# Side-chain changes in a minibinder for a grapevine cysteine proteinase inhibitor

The target was a cysteine proteinase inhibitor from Vitis vinifera, possibly a single domain of it. The site spanned helices, strands and loops, mixing hydrophobic and charged side chains.

Target sequence: MAQVQPYRNMAPLKLDGANTQIDLGGKITTLESKLWTPNHDEDLLQLLGMFSVMEHNREKGCSLKFVNTYEGWYQTLPQNRGTLHKIHLVATDKGVPGNYEACVWEKNCTQDWKKMNLPLDAHLMKIHLELVYFIRLCPEIEPRA

Starting binder, 80 residues: MRRQRRLSSRERRALRRELRRRAREFRRDPGAIAARSADELRSMFRALFSYLAQSPDSDDPEEFFSLALVLYLFIRAKRQ

Here is the predicted structure of the unmutated complex.
Amino acid sequence: MAQVQPYRNMAPLKLDGANTQIDLGGKITTLESKLWTPNHDEDLLQLLGMFSVMEHNREKGCSLKFVNTYEGWYQTLPQNRGTLHKIHLVATDKGVPGNYEACVWEKNCTQDWKKMNLPLDAHLMKIHLELVYFIRLCPEIEPRA
Amino acid sequence: MRRQRRLSSRERRALRRELRRRAREFRRDPGAIAARSADELRSMFRALFSYLAQSPDSDDPEEFFSLALVLYLFIRAKRQ
Repeated sequence: MAQVQPYRNMAPLKLDGANTQIDLGGKITTLESKLWTPNHDEDLLQLLGMFSVMEHNREKGCSLKFVNTYEGWYQTLPQNRGTLHKIHLVATDKGVPGNYEACVWEKNCTQDWKKMNLPLDAHLMKIHLELVYFIRLCPEIEPRA
Repeated sequence: MRRQRRLSSRERRALRRELRRRAREFRRDPGAIAARSADELRSMFRALFSYLAQSPDSDDPEEFFSLALVLYLFIRAKRQ
């Protein structure tokens, strides 16, 4: 039986009204739009943005180059399932900049780093972070001089 | 940000060697990360992130990213 893994670069399922339905680890999760809190942690935003582009490239065979995450929001998930992040970022596709929205699941992890074999391997980032979706934002025709 | 300054190939190779040395040190003793000040960890995080941003096709981008993630988590823990 093929395993249905994290939602990869697919648009989120929409519900009527202010709610969105997304697949987190095989569990359909309803997100309330009013629960998004602006994220001002600049280091985290850049880390999440770079992760999103790296994972998108690996999954889709793309070659986007991460430039910058310029805004983000988070929601704390119930039952200690971690934090969901929505970010907006710029990446270049063969030199052409584009705007993207990514959703990243920051899973709960133990705080007992002394008992972990750091860095265990490349799998550590995938244990703690998961790309839920990555979509290109359609610009409203950026009017610039 | 100072991290946006472009590095020469020689500078990138030197930074990579230093980052690999630091990664090995922390792999053998995770308590060394916890013992460092938040300012020290942030400096290491910024250097590591700058290397990743300027060397997207490096040998081990995921391993270096994992280290950056761990550094960030310790920095965040120290804020509390």

All structures and binding outcomes here were computed, not measured. Each round made replacements in the best binder so far, called the reference, and was compared with it.

## Helices 3 and 4 and the supporting helices

Round 1 tried A23L+R76M. Binder A23 had no steady contact, while R76 formed a salt bridge with target E106. The prediction flagged a large affinity loss. L23 stayed off the interface, and M76 only grazed target D41. Losing the charge pair was the likeliest cause, though A23L was not tested separately.

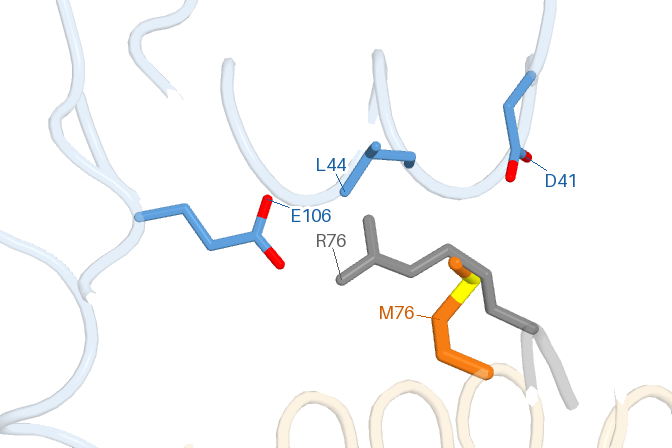
R76M with target D41, L44 and E106; close-ups show the old side chain in gray, the new in orange and target residues in blue. Only one of the repeated predictions is pictured each time, with dashes for its possible hydrogen bonds; the text counts only contacts that most of the models share.

Round 2 made F45Y+P61E+F65H+V70L. F45 had rested on target D43 and L47, and F65 on target L47, M50, F51, M54, M125 and L129. P61 and V70 made only glancing contacts. Per the model, the set appeared to compromise binding severely. Y45 hydrogen-bonded to the target's D43 backbone but left L47, E61 had no steady partner, and L70 reached target L118 and L120. H65 kept only target M50 and M54, and a polar ring plausibly suited that greasy patch poorly.

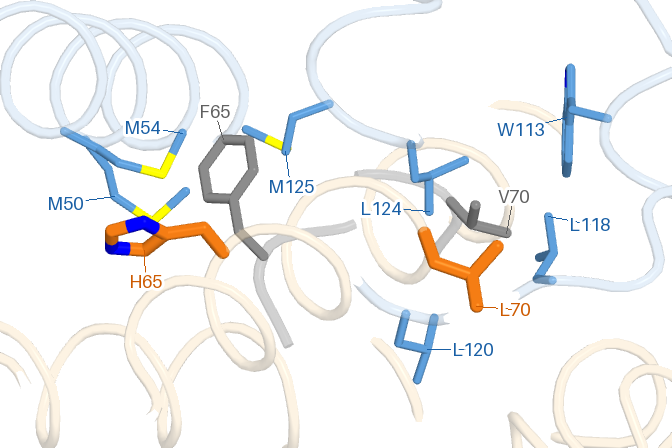
F65H and V70L among target M50, M54, L118, L120 and M125.

Round 3 introduced F49M+A53V. F49 had lain against target Q46, M50 and F66, while A53 brushed M50. With this pair, the predicted interaction was reinforced, and it became the reference. M49 contacted target Q46, L47 and M50, while V53 took over F66. A flexible methionine beside a larger valine may have filled the surface better, but neither could be credited alone.

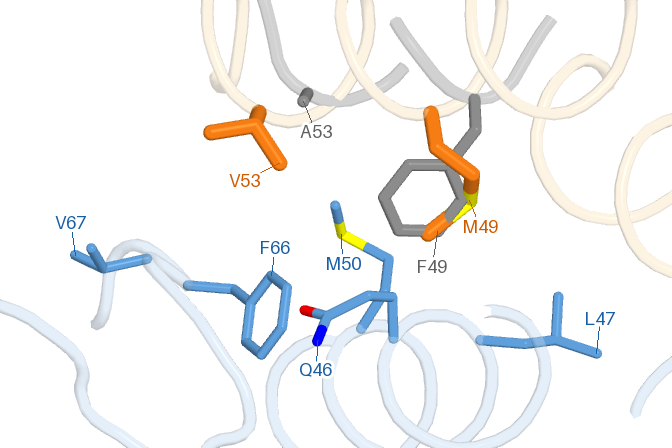
F49M and A53V with target Q46, L47, M50 and F66.

Round 4 tested R27Y+G31A. R27 skimmed target L118 and L120, and G31 had no steady partner. With these replacements, the complex was expected to be about as stable as before. Y27 settled onto target L120 and A31 stayed clear, so extra packing at this edge apparently added little.

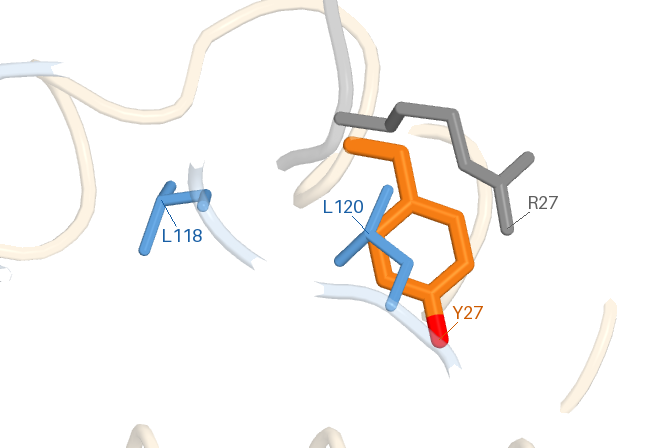
R27Y beside target L118 and L120.

Round 5 combined P61A+F65V+S66A+L73N. P61 grazed target M54, F65 filled the hydrophobic patch, and L73 lay on target W113. S66 touched target L120, D121 and L124, hydrogen-bonding to the D121 backbone. The computed flag was an affinity gain, and the set joined F49M+A53V in the reference.

V65 kept just target M54 and M125, A66 kept L120 and D121, and A61 and N73 retained their predecessors' partners. Binder D57 gained a salt bridge to target K65, and binder E62 met target D121. Smaller side chains may have let helix 4 seat better, though no single replacement was isolated.

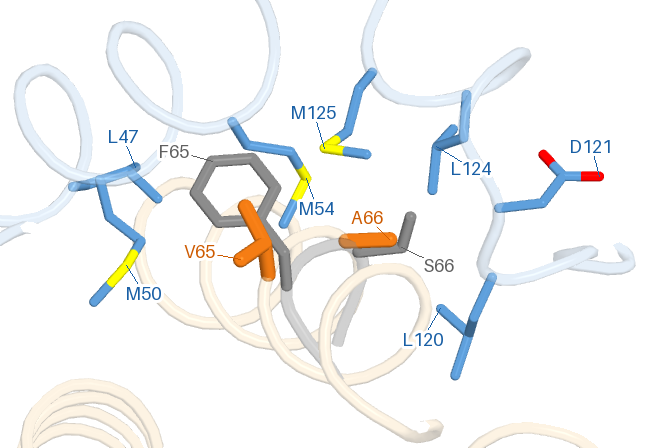
F65V and S66A with target L47, M54, L120, D121 and M125.

## The binder's rim and the target's D43 region

Round 6 brought M1Q+P30R+P56D+R79N. M1 grazed target N68, P30 skimmed the W113 region, P56 touched target K65, and R79 paired with target D41. In the model, the set appeared neutral. R30 hydrogen-bonded to the target's L118 backbone, Q1 and N79 had no steady contacts, and D56 only brushed K65. Binder D57 lost its salt bridge, while binder L52 and S55 gained backbone hydrogen bonds to target K65. These rim contacts seemed exchangeable.

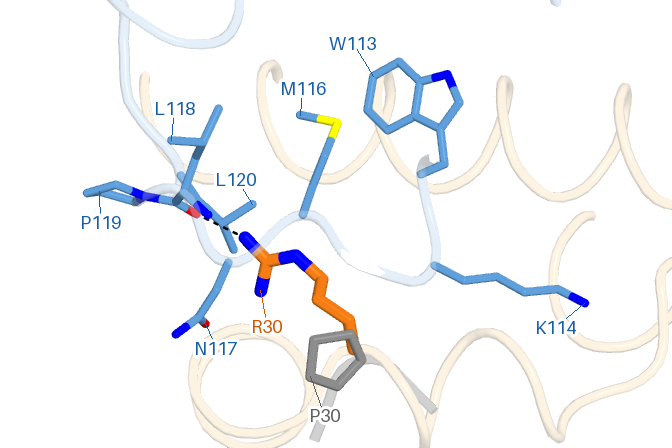
P30R near target W113, M116 and L118.

Round 7 tried P30I+F45W+R46K+M49Y. P30 was peripheral, F45 touched target D43 and L47, R46 paired with D43, and M49 lay on target Q46 and M50. The predicted interaction was essentially undisturbed. I30 remained marginal, W45 kept only D43, K46 lost the salt bridge, and Y49 kept both partners. That bridge was apparently dispensable here.

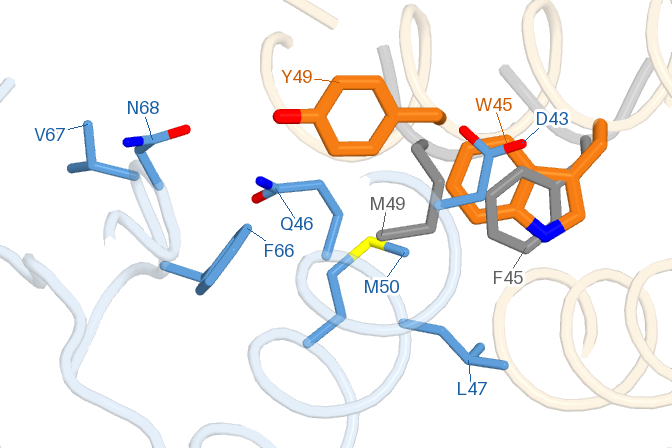
M49Y and F45W with target D43, Q46, L47 and M50.

Round 8 made M49Y+E63Y+L69V+Y72H. M49 sat as before, E63 touched target L120, and L69 nestled among target L47, M125, H128 and L129. Y72 hydrogen-bonded to target D41 and lay against D43, L44 and L47. The resulting complex was predicted to be far less stable. The binder shifted, with Y49 keeping only target Q46 and Y63 moving to M125. V69 lost target M125 and H128, while H72 kept the hydrogen bond but packed only on L44. Since M49Y had been tolerated, the helix 4 changes, especially shrinking 69 and 72, were the stronger suspects.

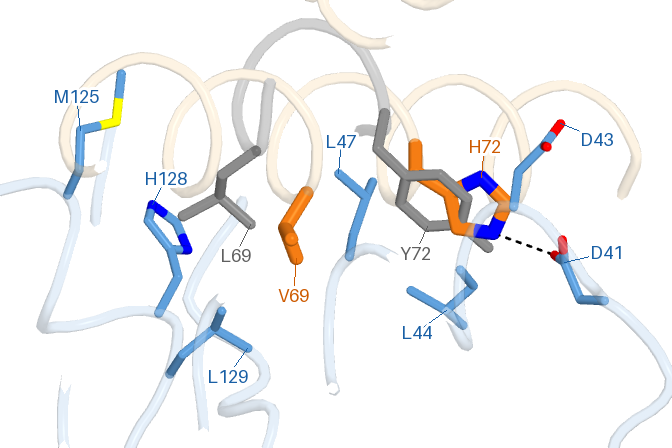
L69V and Y72H with target D41, L44, L47, M125 and H128.

Round 9 tested R27L+F45W+R46E+E63A. R27 and E63 both leaned on target L120, F45 on D43 and L47, and R46 paired with D43. The model flagged a large affinity loss. L27 added target L118, W45 kept only D43, A63 grazed L120, and E46 had no steady partner. F45W and loss of the bridge had both been tolerated in round 7, so placing an acid near target D43 was a plausible culprit.

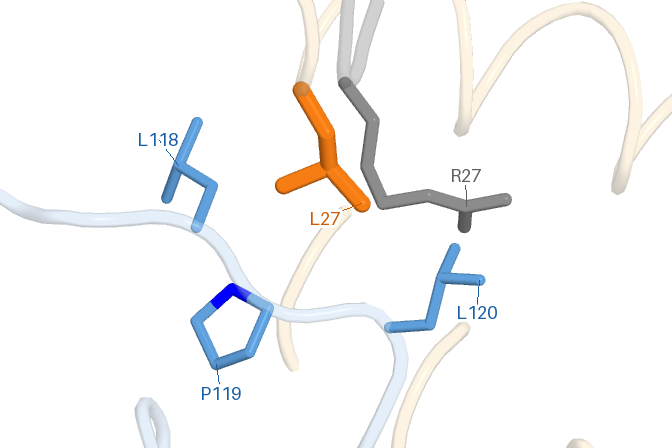
R27L beside target L118, P119 and L120.

## The connecting loop and the face of helix 4

Round 10 introduced P56Q+D57N+A61L+L67F. P56 touched target K65, D57 formed a salt bridge with it, A61 grazed target M54, and L67 rested on target L120. Modelled binding appeared about unchanged. Q56 reached target M50, K65 and F66, hydrogen-bonding to the F66 backbone. L61 packed on target M54 and F67 on L120. Those contacts may have offset the salt bridges lost at binder positions 57 and 42.

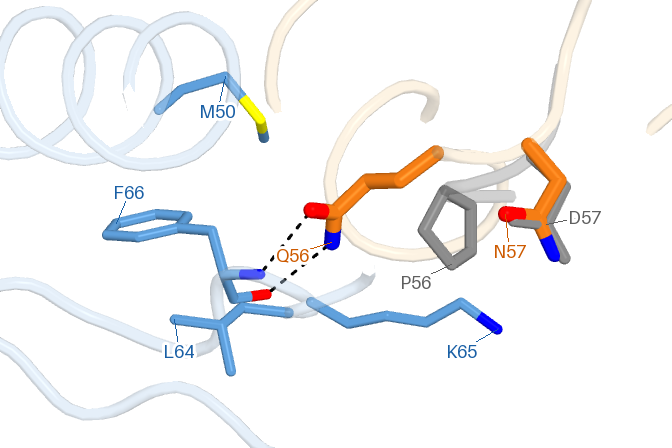
P56Q and D57N with target M50, K65 and F66.

Round 11 combined F45I+E62M+N73T+R76E. F45 covered target D43 and L47, E62 touched D121 and A122, N73 lay on W113, and R76 paired with E106. The predicted interaction was badly undermined. The binder moved, leaving I45 just brushing target L47, M62 on F51, M54 and E55, and T73 on E106 and H128. E76 had no steady partner. Charge reversal opposite target E106 probably contributed, in line with round 1.

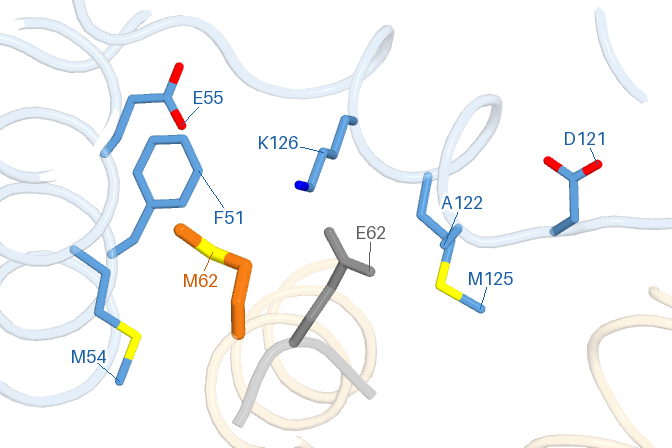
E62M with target F51, M54, E55, D121 and A122.

Round 12 tried R2L+R27Y. R2 had no steady contact, and R27 now rested on target L120. The complex was expected to stay about as stable as the reference. L2 remained uninvolved, and Y27 covered target L118 and L120. As in round 4, an aromatic ring here seemed to offer no advantage.

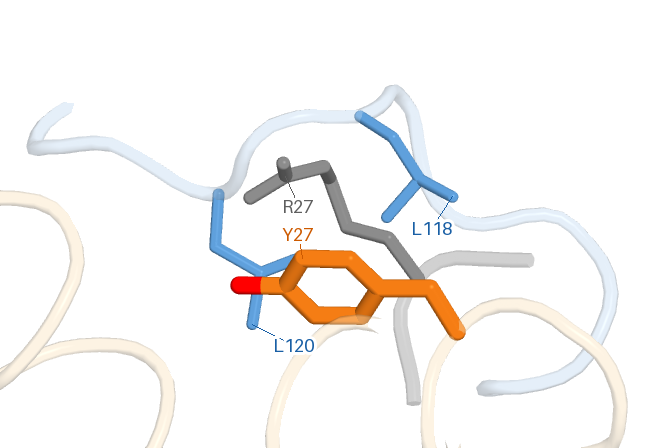
R27Y with target L118 and L120.

Round 13 made L52R+E62A+E63D+V70N. L52 touched target M50, E62 lay on D121 and A122, E63 on L120, and V70 on W113 and L118. The computed flag was a large affinity loss. In a shifted pose, R52 kept target M50, A62 made only faint contacts, D63 had no steady partner, and N70 hydrogen-bonded to the target's L120 backbone. Binder A66 and L67 both left target L120. Replacing hydrophobic side chains with polar ones, and shortening the glutamates, may have loosened the fit.

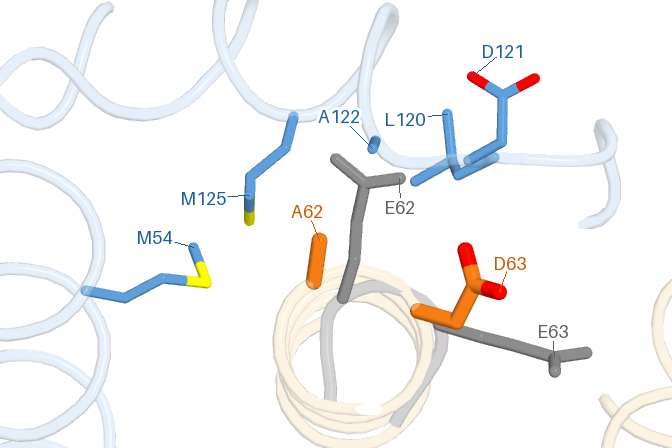
E62A and E63D with target M54, L120, D121 and A122.

Round 14 tested F45H+A66L. F45 rested on target D43 and L47, and A66 on target L120 and D121. Per the prediction, the pair appeared to weaken binding sharply. The binder shifted, H45 only skimmed its partners, and L66 had no steady contact. Binder R42 and R46 both lost their bridges to target D43. Leucine may have been too bulky at 66, although the histidine could also have contributed.

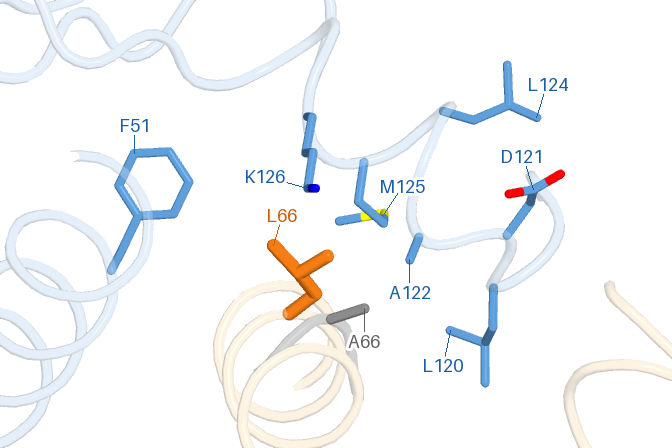
A66L near target L120, D121, L124 and M125.

## The target's W113 region and neighboring surfaces

Round 15 brought E63Q+F74Y. E63 touched target L120, and F74 touched target W113 and K114. The modelled interaction was largely undisturbed. Q63 kept L120 and Y74 kept W113, suggesting that neither the charge at 63 nor the contact with target K114 was essential.

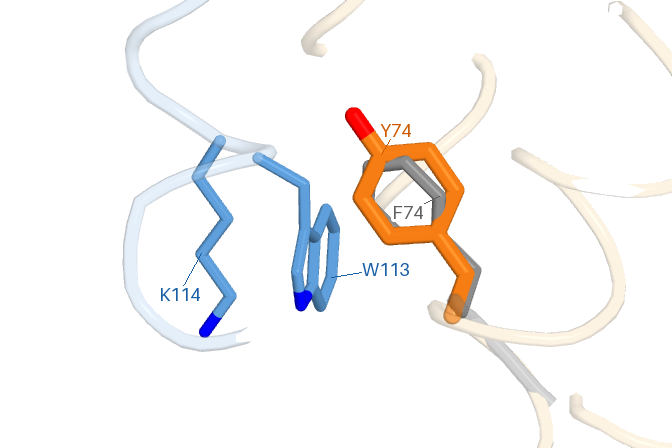
F74Y beside target W113 and K114.

Round 16 introduced R46D+A66V. R46 paired with target D43, and A66 sat against target L120 and D121. With this pair, the complex was predicted to be less stable. D46 had no steady partner, V66 moved to target M125, and binder E62 and E63 lost target D121 and L120, respectively. Both earlier suspicions applied: an acid near target D43, and extra bulk at binder 66.

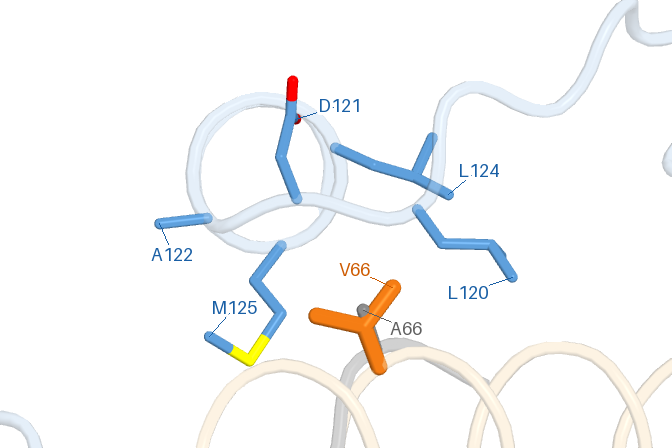
A66V with target L120, D121 and M125.

Round 17 tried M1L+E62D. M1 grazed target N68, and E62 touched target D121 and A122. The model flagged little or no affinity change. L1 had no steady contact, while D62 formed a salt bridge with target R58 and packed on D121 and M125. The new charge pair may have compensated for the shorter side chain.

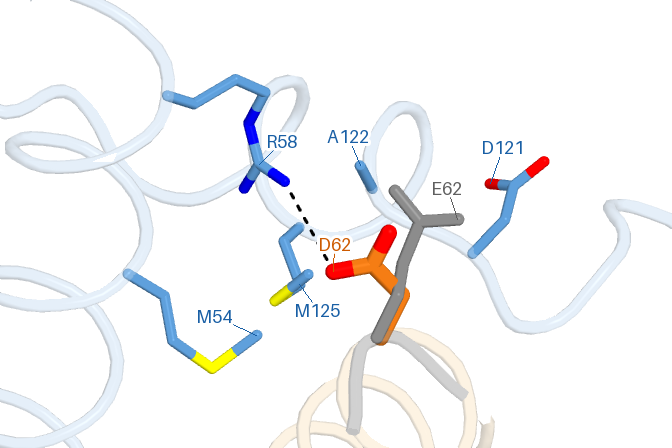
E62D with target R58, D121, A122 and M125.

Round 18 made E63P+N73E. E63 lay on target L120, and N73 on target W113. In the prediction, the pair appeared neutral. P63 only brushed L120, and E73 kept W113 despite approaching the like-charged target E106. The contacts did not explain why that was tolerated.

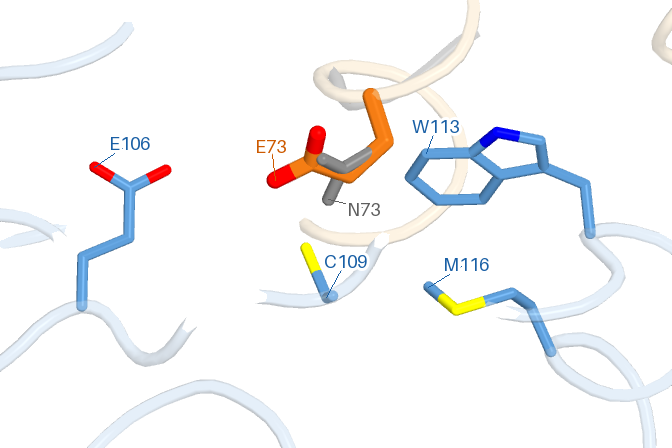
N73E near target E106, W113 and M116.

Round 19 tested M49I+F74V. M49 touched target Q46 and M50, and F74 touched target W113 and K114. The predicted interaction remained about the same. I49 contacted target D43, Q46 and L47, V74 kept W113, and binder V53 moved from target F66 to Q46. Both replaced positions seemed able to accommodate different hydrophobic shapes.

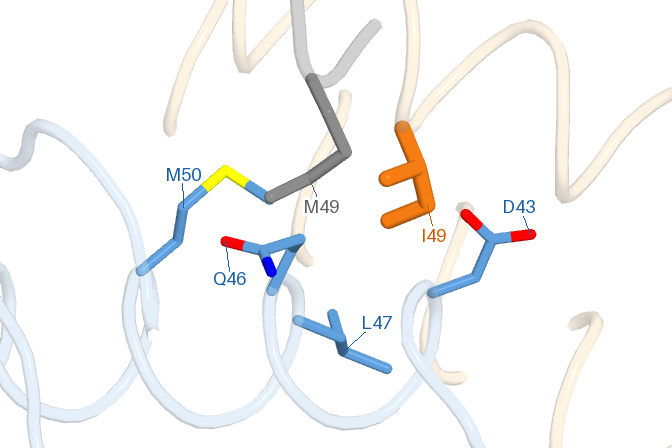
M49I with target D43, Q46, L47 and M50.

## The interface as a whole

The best design came from round 5 and carried F49M+A53V+P61A+F65V+S66A+L73N. It was predicted to bind better than the start, with a confidently modelled interface.

Final binder: MRRQRRLSSRERRALRRELRRRAREFRRDPGAIAARSADELRSMFRALMSYLVQSPDSDDAEEFVALALVLYNFIRAKRQ

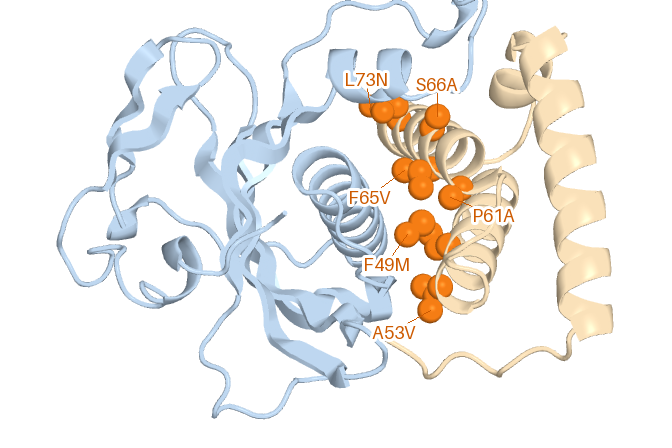
The final complex, with the target pale blue, the binder pale orange and side chains differing from the start as orange spheres.

Because replacements came in groups, the lessons for individual positions remained inferences. The predictions favored a hydrophobic center, with binder F45, M49, V53, V65 and L69 covering the surface around target L47, M50, M54, F66 and M125. Binder Y72 added a ring and a hydrogen bond near target D41, while V70 and F74 covered target W113. The favored pattern also included a small alanine at binder 66, arginine at 76 opposite target E106, a basic residue at 46 near target D43, and an acid at 62.

The predictions argued against acids at binder 46 or 76, histidine at 45 or 65, extra bulk at 66, and shrinking 69 and 72 together. Binder positions 27, 30, 49, 56, 57, 74 and 79 accepted alternatives, but additional rim contacts did not by themselves improve predicted binding.